# Nanobody binding to the FAD assembly factor SdhE

A loop tyrosine, set between an aspartate and a proline, marked one edge of the site on SdhE, an FAD assembly factor from a gammaproteobacterium. Beside it lay a helix bearing valine and leucine, followed by a loop with a methionine and several polar residues. None of these nanobodies was made or assayed, and all structures and binding effects are predictions.

Target sequence: MSSPAAEYSELKWRCRRGMLELDILLNDYLDRHYATMSHEQGALFSEVLDYPDQVLLDLLLGNMQSSDVRVNSMITEIQKINQP

Starting nanobody: QVQLVESGGGLVQAGGSLRLSCAVSGRLPRGSAMGWFRQAPGKEREFVATIMSYYGVTLYADSVKGRFTISRDTAKNMVFLQMNSLKIEDTALYYCAVINGDLTSLSTSAEDYDYWGQGTQVTVSS

Predicted starting complex, target first:
Amino acid sequence: MSSPAAEYSELKWRCRRGMLELDILLNDYLDRHYATMSHEQGALFSEVLDYPDQVLLDLLLGNMQSSDVRVNSMITEIQKINQP
Amino acid sequence: QVQLVESGGGLVQAGGSLRLSCAVSGRLPRGSAMGWFRQAPGKEREFVATIMSYYGVTLYADSVKGRFTISRDTAKNMVFLQMNSLKIEDTALYYCAVINGDLTSLSTSAEDYDYWGQGTQVTVSS
């Protein structure tokens, strides 16, 4: 099944956290990867977007880590937007 | 009222391993965290590791990173601490603790934890 346009719009909306660092990282990640995301990757990203803002920020800054290796891998991919 | 019971402490030689368990009675809300602190004789209680119950996000003290692993079993309402490569300075009374509430971030301050267990002794010998 193909993803509907409402699914992208919902994810895009949830990337707007009102914190500049989060908004930049999350929006850039989504726009770079959405077209090639598997259903499983999209579900994992949706789970990560459910985290409280400060928790997500601390994961992205490297101050915290997840007990789920899949989440840690995704956090690493989101962090790569800042690499030259 | 949340009650916490630690187990798994004991005597172990340096370089060895122990696994601590903490059984949590009562239901924990989505934003709760479960953690481990330790206290050596004559010292203040020290943060070791914590995990958000629902989200599974973790934080470790620098002194234990790479050696200790916190985990939880949400179905059984338990939190665990796997302690590897134990050192003499790891000797302490280890407490399980819970923050019962709407966390927006993890805490390393003992003052933020609402419920505490009685502690389980870990003794590391040379």

Numbering is sequential along each chain, with no antibody scheme. In the starting model, the binder's CDR2 lay across target Tyr51, Pro52, Val55, Leu59 and Met64 and hydrogen-bonded to Gln65 and Ser67. Its CDR3 met target Gln54, Val55, Asp58 and Met64. Each variant was compared with the working design, the best one up to that point. Edited residues always belong to the binder.

1. Threonine in place of Ile51, leucine in place of Val57 and serine in place of Leu103 together ranked far lower. Val57 had packed against target Tyr51, Val55, Leu59 and Met64, while the other two only grazed SdhE. Disturbing that hydrophobic contact was a plausible cause, but the variant had no reliable pose and no edit could be singled out.

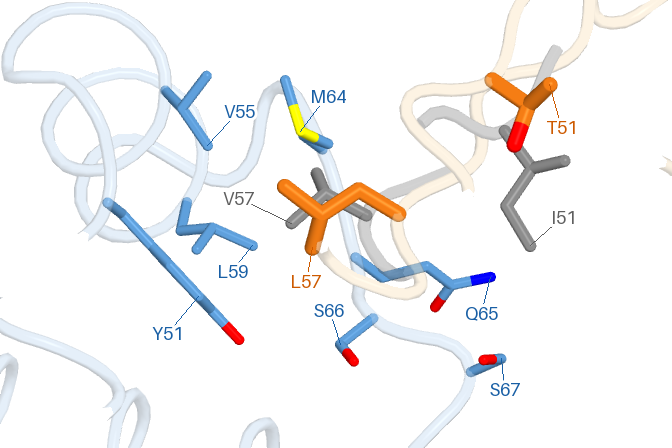
Leucine in place of Val57 and threonine in place of Ile51 near target Tyr51, Val55, Leu59 and Met64, with old side chains gray, new ones orange and target residues blue. Only one of the repeated predictions is pictured each time, with dashes for its possible hydrogen bonds; some don't hold up in repeat predictions, and the text doesn't count them.

2. With asparagine in place of Gly56, alanine in place of Val57 and phenylalanine in place of Leu59, the predicted effect was strongly negative. Gly56 had hydrogen-bonded to target Ser67, and binder Leu59 had brushed target Asn63 and Met64. No dependable pose emerged. Backbone strain at 56 or lost packing at 57 could each have contributed.

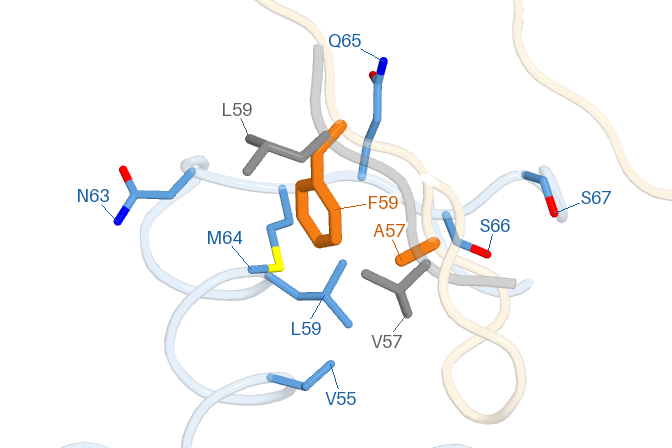
Alanine in place of Val57 and phenylalanine in place of Leu59, laid onto the earlier pose near target Val55, Leu59, Asn63 and Met64.

3. Lysine in place of Tyr55 underperformed badly in silico. The binder's ring had rested on target Tyr51 and Pro52, and without it the complex could not be placed with confidence. A flexible, charged chain probably made a poor substitute for a flat aromatic face.

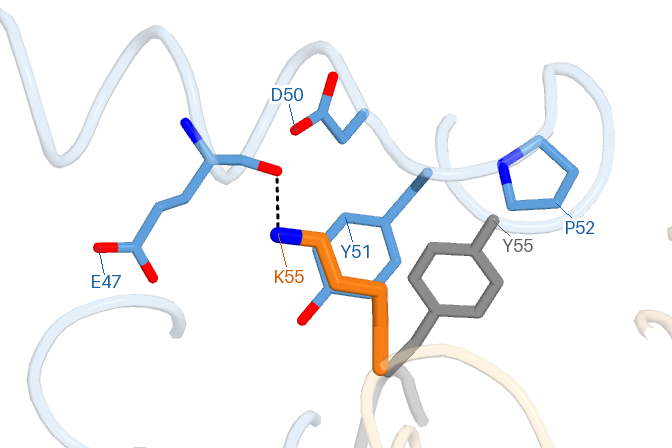
Lysine in place of Tyr55, with target Glu47, Asp50, Tyr51 and Pro52.

4. Isoleucine in place of Val57 was predicted to be beneficial. It kept valine's contacts with target Tyr51, Val55, Leu59 and Met64 and also reached Ser66. The extra carbon seemed to fill the patch more completely while preserving branching next to the backbone. This variant became the working design.

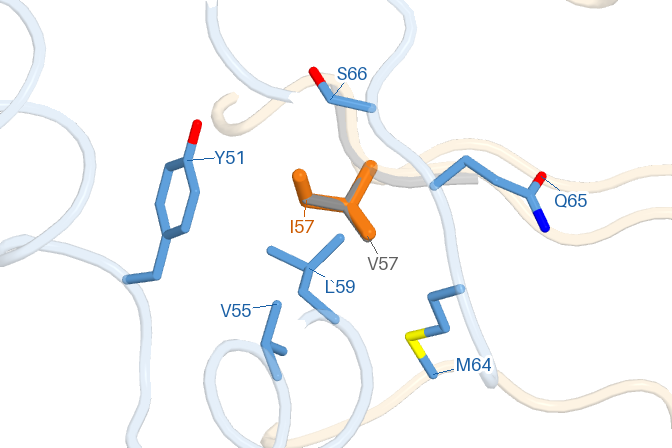
Isoleucine in place of Val57, among target Tyr51, Val55, Leu59, Met64 and Ser66.

5. Leucine in place of Ile51 ranked lower. A faint contact with target Ser67 disappeared, which hardly explained the result. The isoleucine may have mattered more for supporting CDR2 from within.

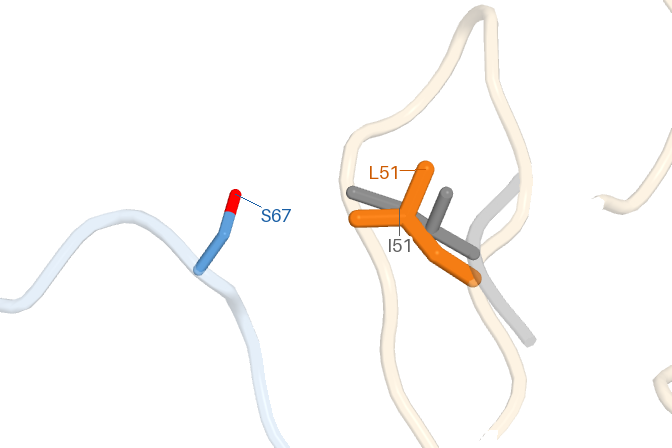
Leucine in place of Ile51, with target Ser67.

6. Leucine in place of Tyr55 was predicted to be strongly deleterious. The packing on target Tyr51 and Pro52 gave way to an uncertain pose, suggesting that hydrophobicity alone could not replace the ring.

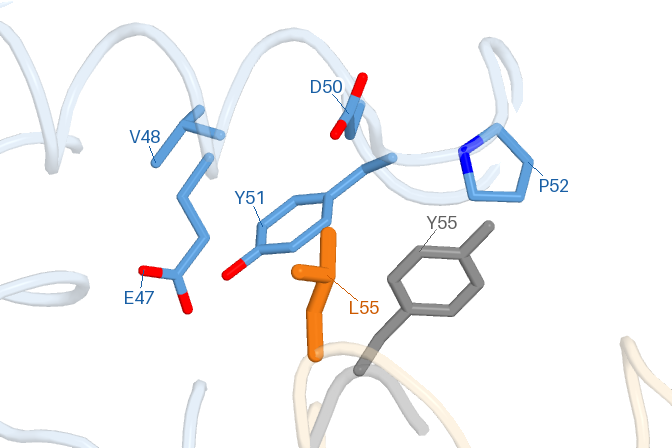
Leucine in place of Tyr55, laid onto the earlier pose near target Asp50, Tyr51 and Pro52.

7. For alanine in place of Gly56, the predicted effect was sharply negative. The glycine backbone had formed hydrogen bonds with target Ser67, one of them backbone to backbone, and the variant had no trustworthy pose. Even a methyl group may have crowded this approach or disfavored a conformation accessible to glycine.

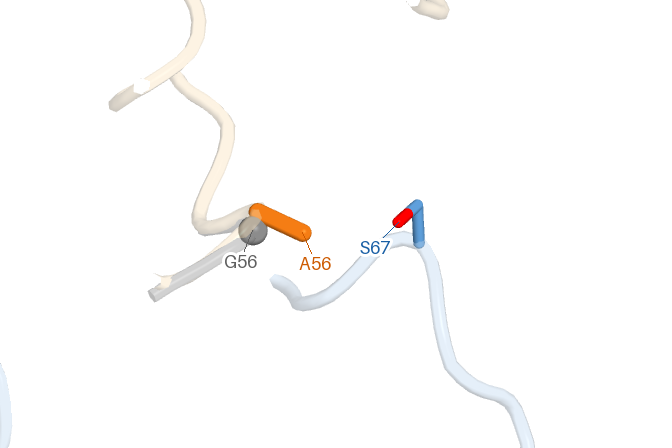
Alanine in place of Gly56, beside target Ser67.

8. Isoleucine in place of Tyr55 ranked far lower, with no convincing placement of the complex. Like leucine, it presumably lacked the reach and flat surface to cover target Tyr51 and Pro52.

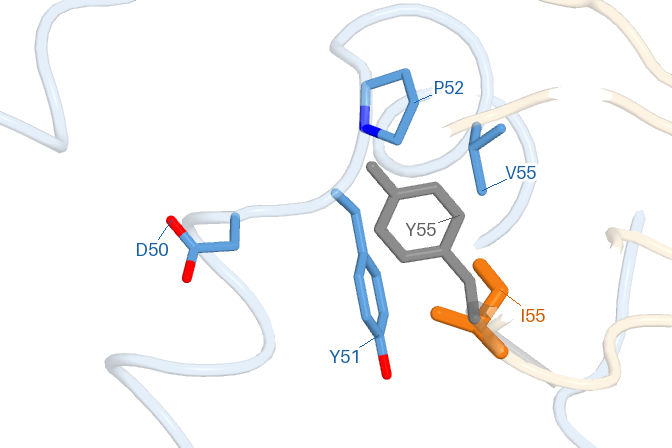
Isoleucine in place of Tyr55, with target Asp50, Tyr51, Pro52 and Val55.

9. Leucine in place of Tyr55, methionine in place of Thr58 and threonine in place of Ser105 together underperformed heavily in silico. Leu55 kept target Tyr51 but lost Pro52. Thr105 lost the serine's packing on target Gln54 and its hydrogen bond to Asp58. Met58 retained the backbone pairing with target Gln65, trading threonine's side-chain hydrogen bond for packing on Gln65 and Ser67. Leu55 alone had already ranked far lower, so the result said little about the other edits.

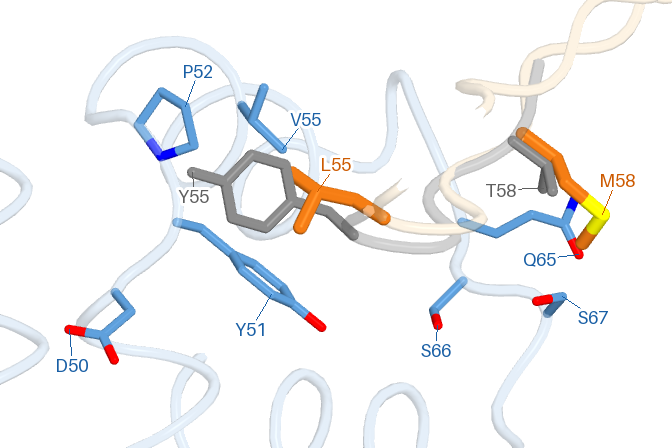
Methionine in place of Thr58 and leucine in place of Tyr55, with target Tyr51, Pro52, Gln65 and Ser67.

10. Asparagine in place of Thr58 was predicted to be highly deleterious. Threonine had bonded to the backbone of target Gln65 through both its main chain and its side chain, whereas the variant gave no reliable pose. Asparagine, though polar, may have been less suited to an extended, paired backbone.

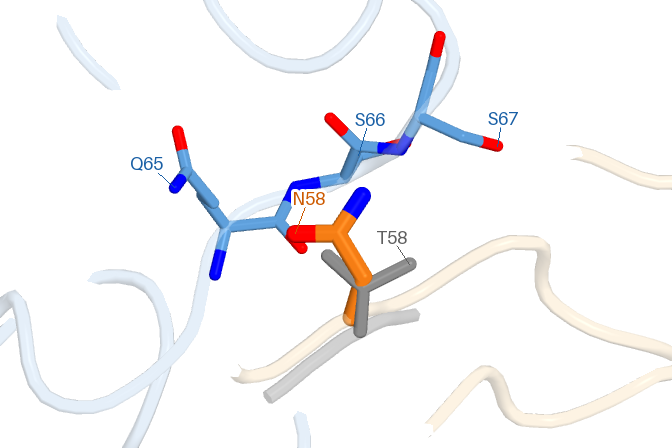
Asparagine in place of Thr58, alongside target Gln65, Ser66 and Ser67.

11. Isoleucine in place of Ser105 ranked much lower. Packing on target Gln54 and the hydrogen bond to Asp58 both vanished, with no stable contact replacing them. A bulky, branched group apparently fitted poorly against this polar part of the helix.

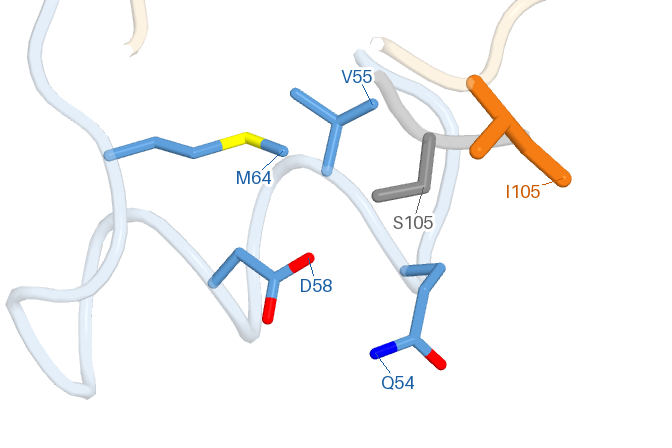
Isoleucine in place of Ser105, near target Gln54, Val55, Asp58 and Met64.

12. Isoleucine in place of Leu28, methionine in place of Thr58 and glutamate in place of Thr104 together outperformed the working design in silico. Met58 gave up threonine's side-chain hydrogen bond but kept the backbone pairing with target Gln65 and lay along Gln65, Ser66 and Ser67. Binder Tyr55 gained a hydrogen bond to the backbone of target Asp50. Position 28 in CDR1 still made no steady contact, and position 104, by now only skimming target Pro52, Gln54 and Val55, continued to do so. Methionine's packing was a plausible contributor, though no variant isolated it. All three edits were carried forward.

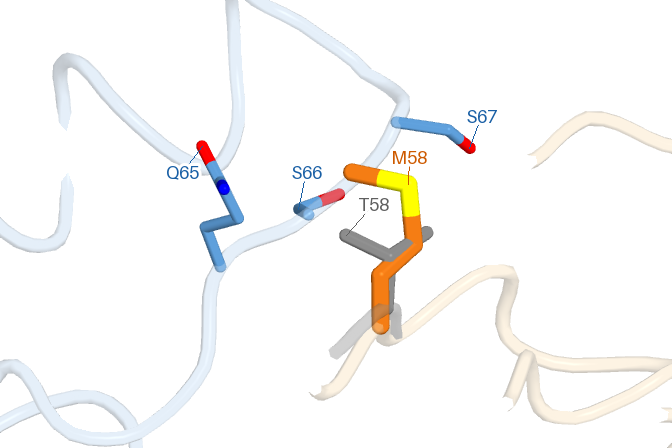
Methionine in place of Thr58, alongside target Gln65, Ser66 and Ser67.

13. Threonine in place of Ser105 had a large negative predicted effect. Both residues packed on target Gln54, and the serine's bond to Asp58 was already absent from the working design. However, binder Tyr55 lost its hydrogen bond to target Asp50. As with isoleucine, branching at 105 may have displaced the binder.

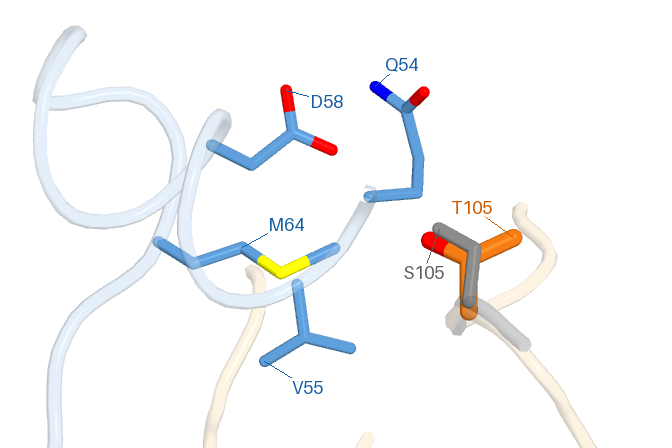
Threonine in place of Ser105, near target Gln54, Val55, Asp58 and Met64.

14. Serine in place of Thr108 was predicted to be neutral. Neither residue made lasting contact with SdhE, consistent with a CDR3 position outside the interface. The working design kept threonine.

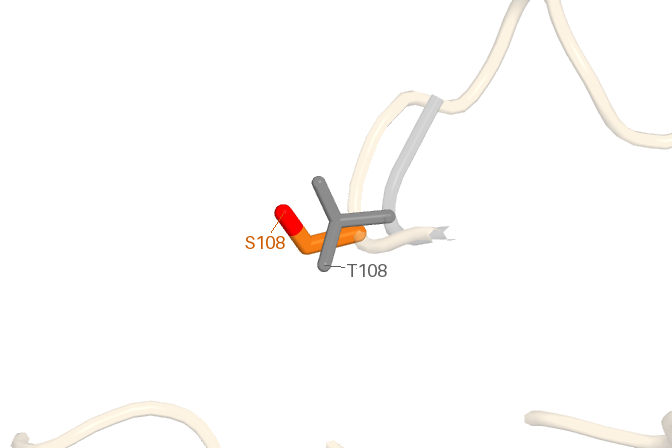
Serine in place of Thr108, with no target residue close enough to be drawn.

15. Leucine in place of Tyr55, now in the updated working design, again ranked far lower. It still touched target Tyr51 but lost Pro52 and the hydrogen bond to the Asp50 backbone. Tyrosine's ring and hydroxyl both appeared useful here.

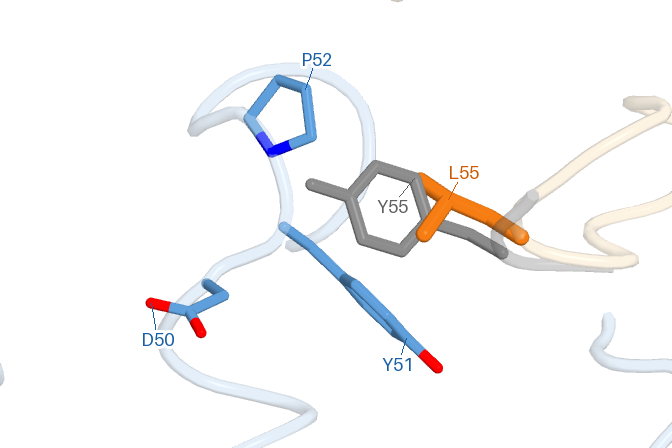
Leucine in place of Tyr55, with target Asp50, Tyr51 and Pro52.

16. Serine in place of Leu59 underperformed in silico. The binder's leucine had come to pack on target Met64, whereas serine only brushed Asn63 and Met64. The bond from binder Tyr55 to target Asp50 also disappeared. Removing nonpolar cover from the methionine probably loosened the fit.

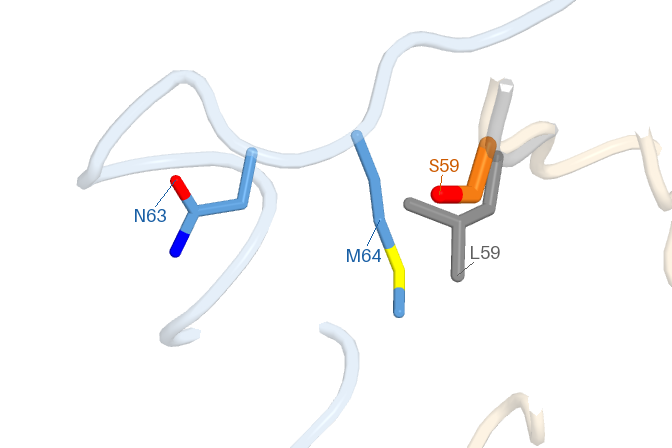
Serine in place of Leu59, near target Asn63 and Met64.

17. With valine in place of Leu103, the predicted effect was positive. Both residues made only marginal contact with target Pro52, so the contacts did not explain the gain. The edit was kept.

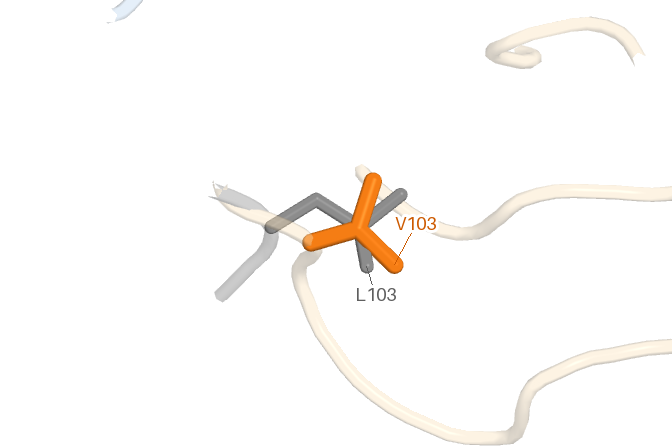
Valine in place of Leu103, with no target residue close enough to be drawn.

Variant 17 was the best design overall and ranked far higher than the start, with a confidently predicted interface. Its changes were Ile28, Ile57, Met58, Val103 and Glu104.

Final nanobody: QVQLVESGGGLVQAGGSLRLSCAVSGRIPRGSAMGWFRQAPGKEREFVATIMSYYGIMLYADSVKGRFTISRDTAKNMVFLQMNSLKIEDTALYYCAVINGDVESLSTSAEDYDYWGQGTQVTVSS

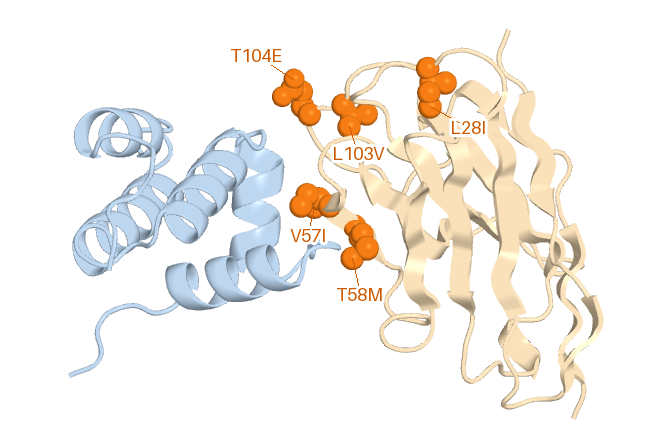
The final complex, with the target pale blue, the binder pale orange and side chains that differ from the start as orange spheres.

The predictions favored an interface carried mainly by the binder's CDR2. Tyr55 covered target Tyr51 and Pro52 and bonded to the Asp50 backbone, while Gly56 paired with target Ser67. Isoleucine at 57 suited the hydrophobic patch of target Tyr51, Val55, Leu59 and Met64 better than valine. Position 58 paired with the backbone of target Gln65, and methionine there added packing, although its benefit was never separated from the accompanying edits. Around this core, binder Met52 packed on target Val55, Tyr60 on Gln65, and Leu59 and Leu106 on Met64. In CDR3, the small Ser105 was preferred against target Gln54, as was valine over leucine at 103. The edits to avoid, by these predictions, were lysine or aliphatic residues at 55, a side chain at 56, asparagine at 58, branching at 105, serine at 59 and leucine at 51.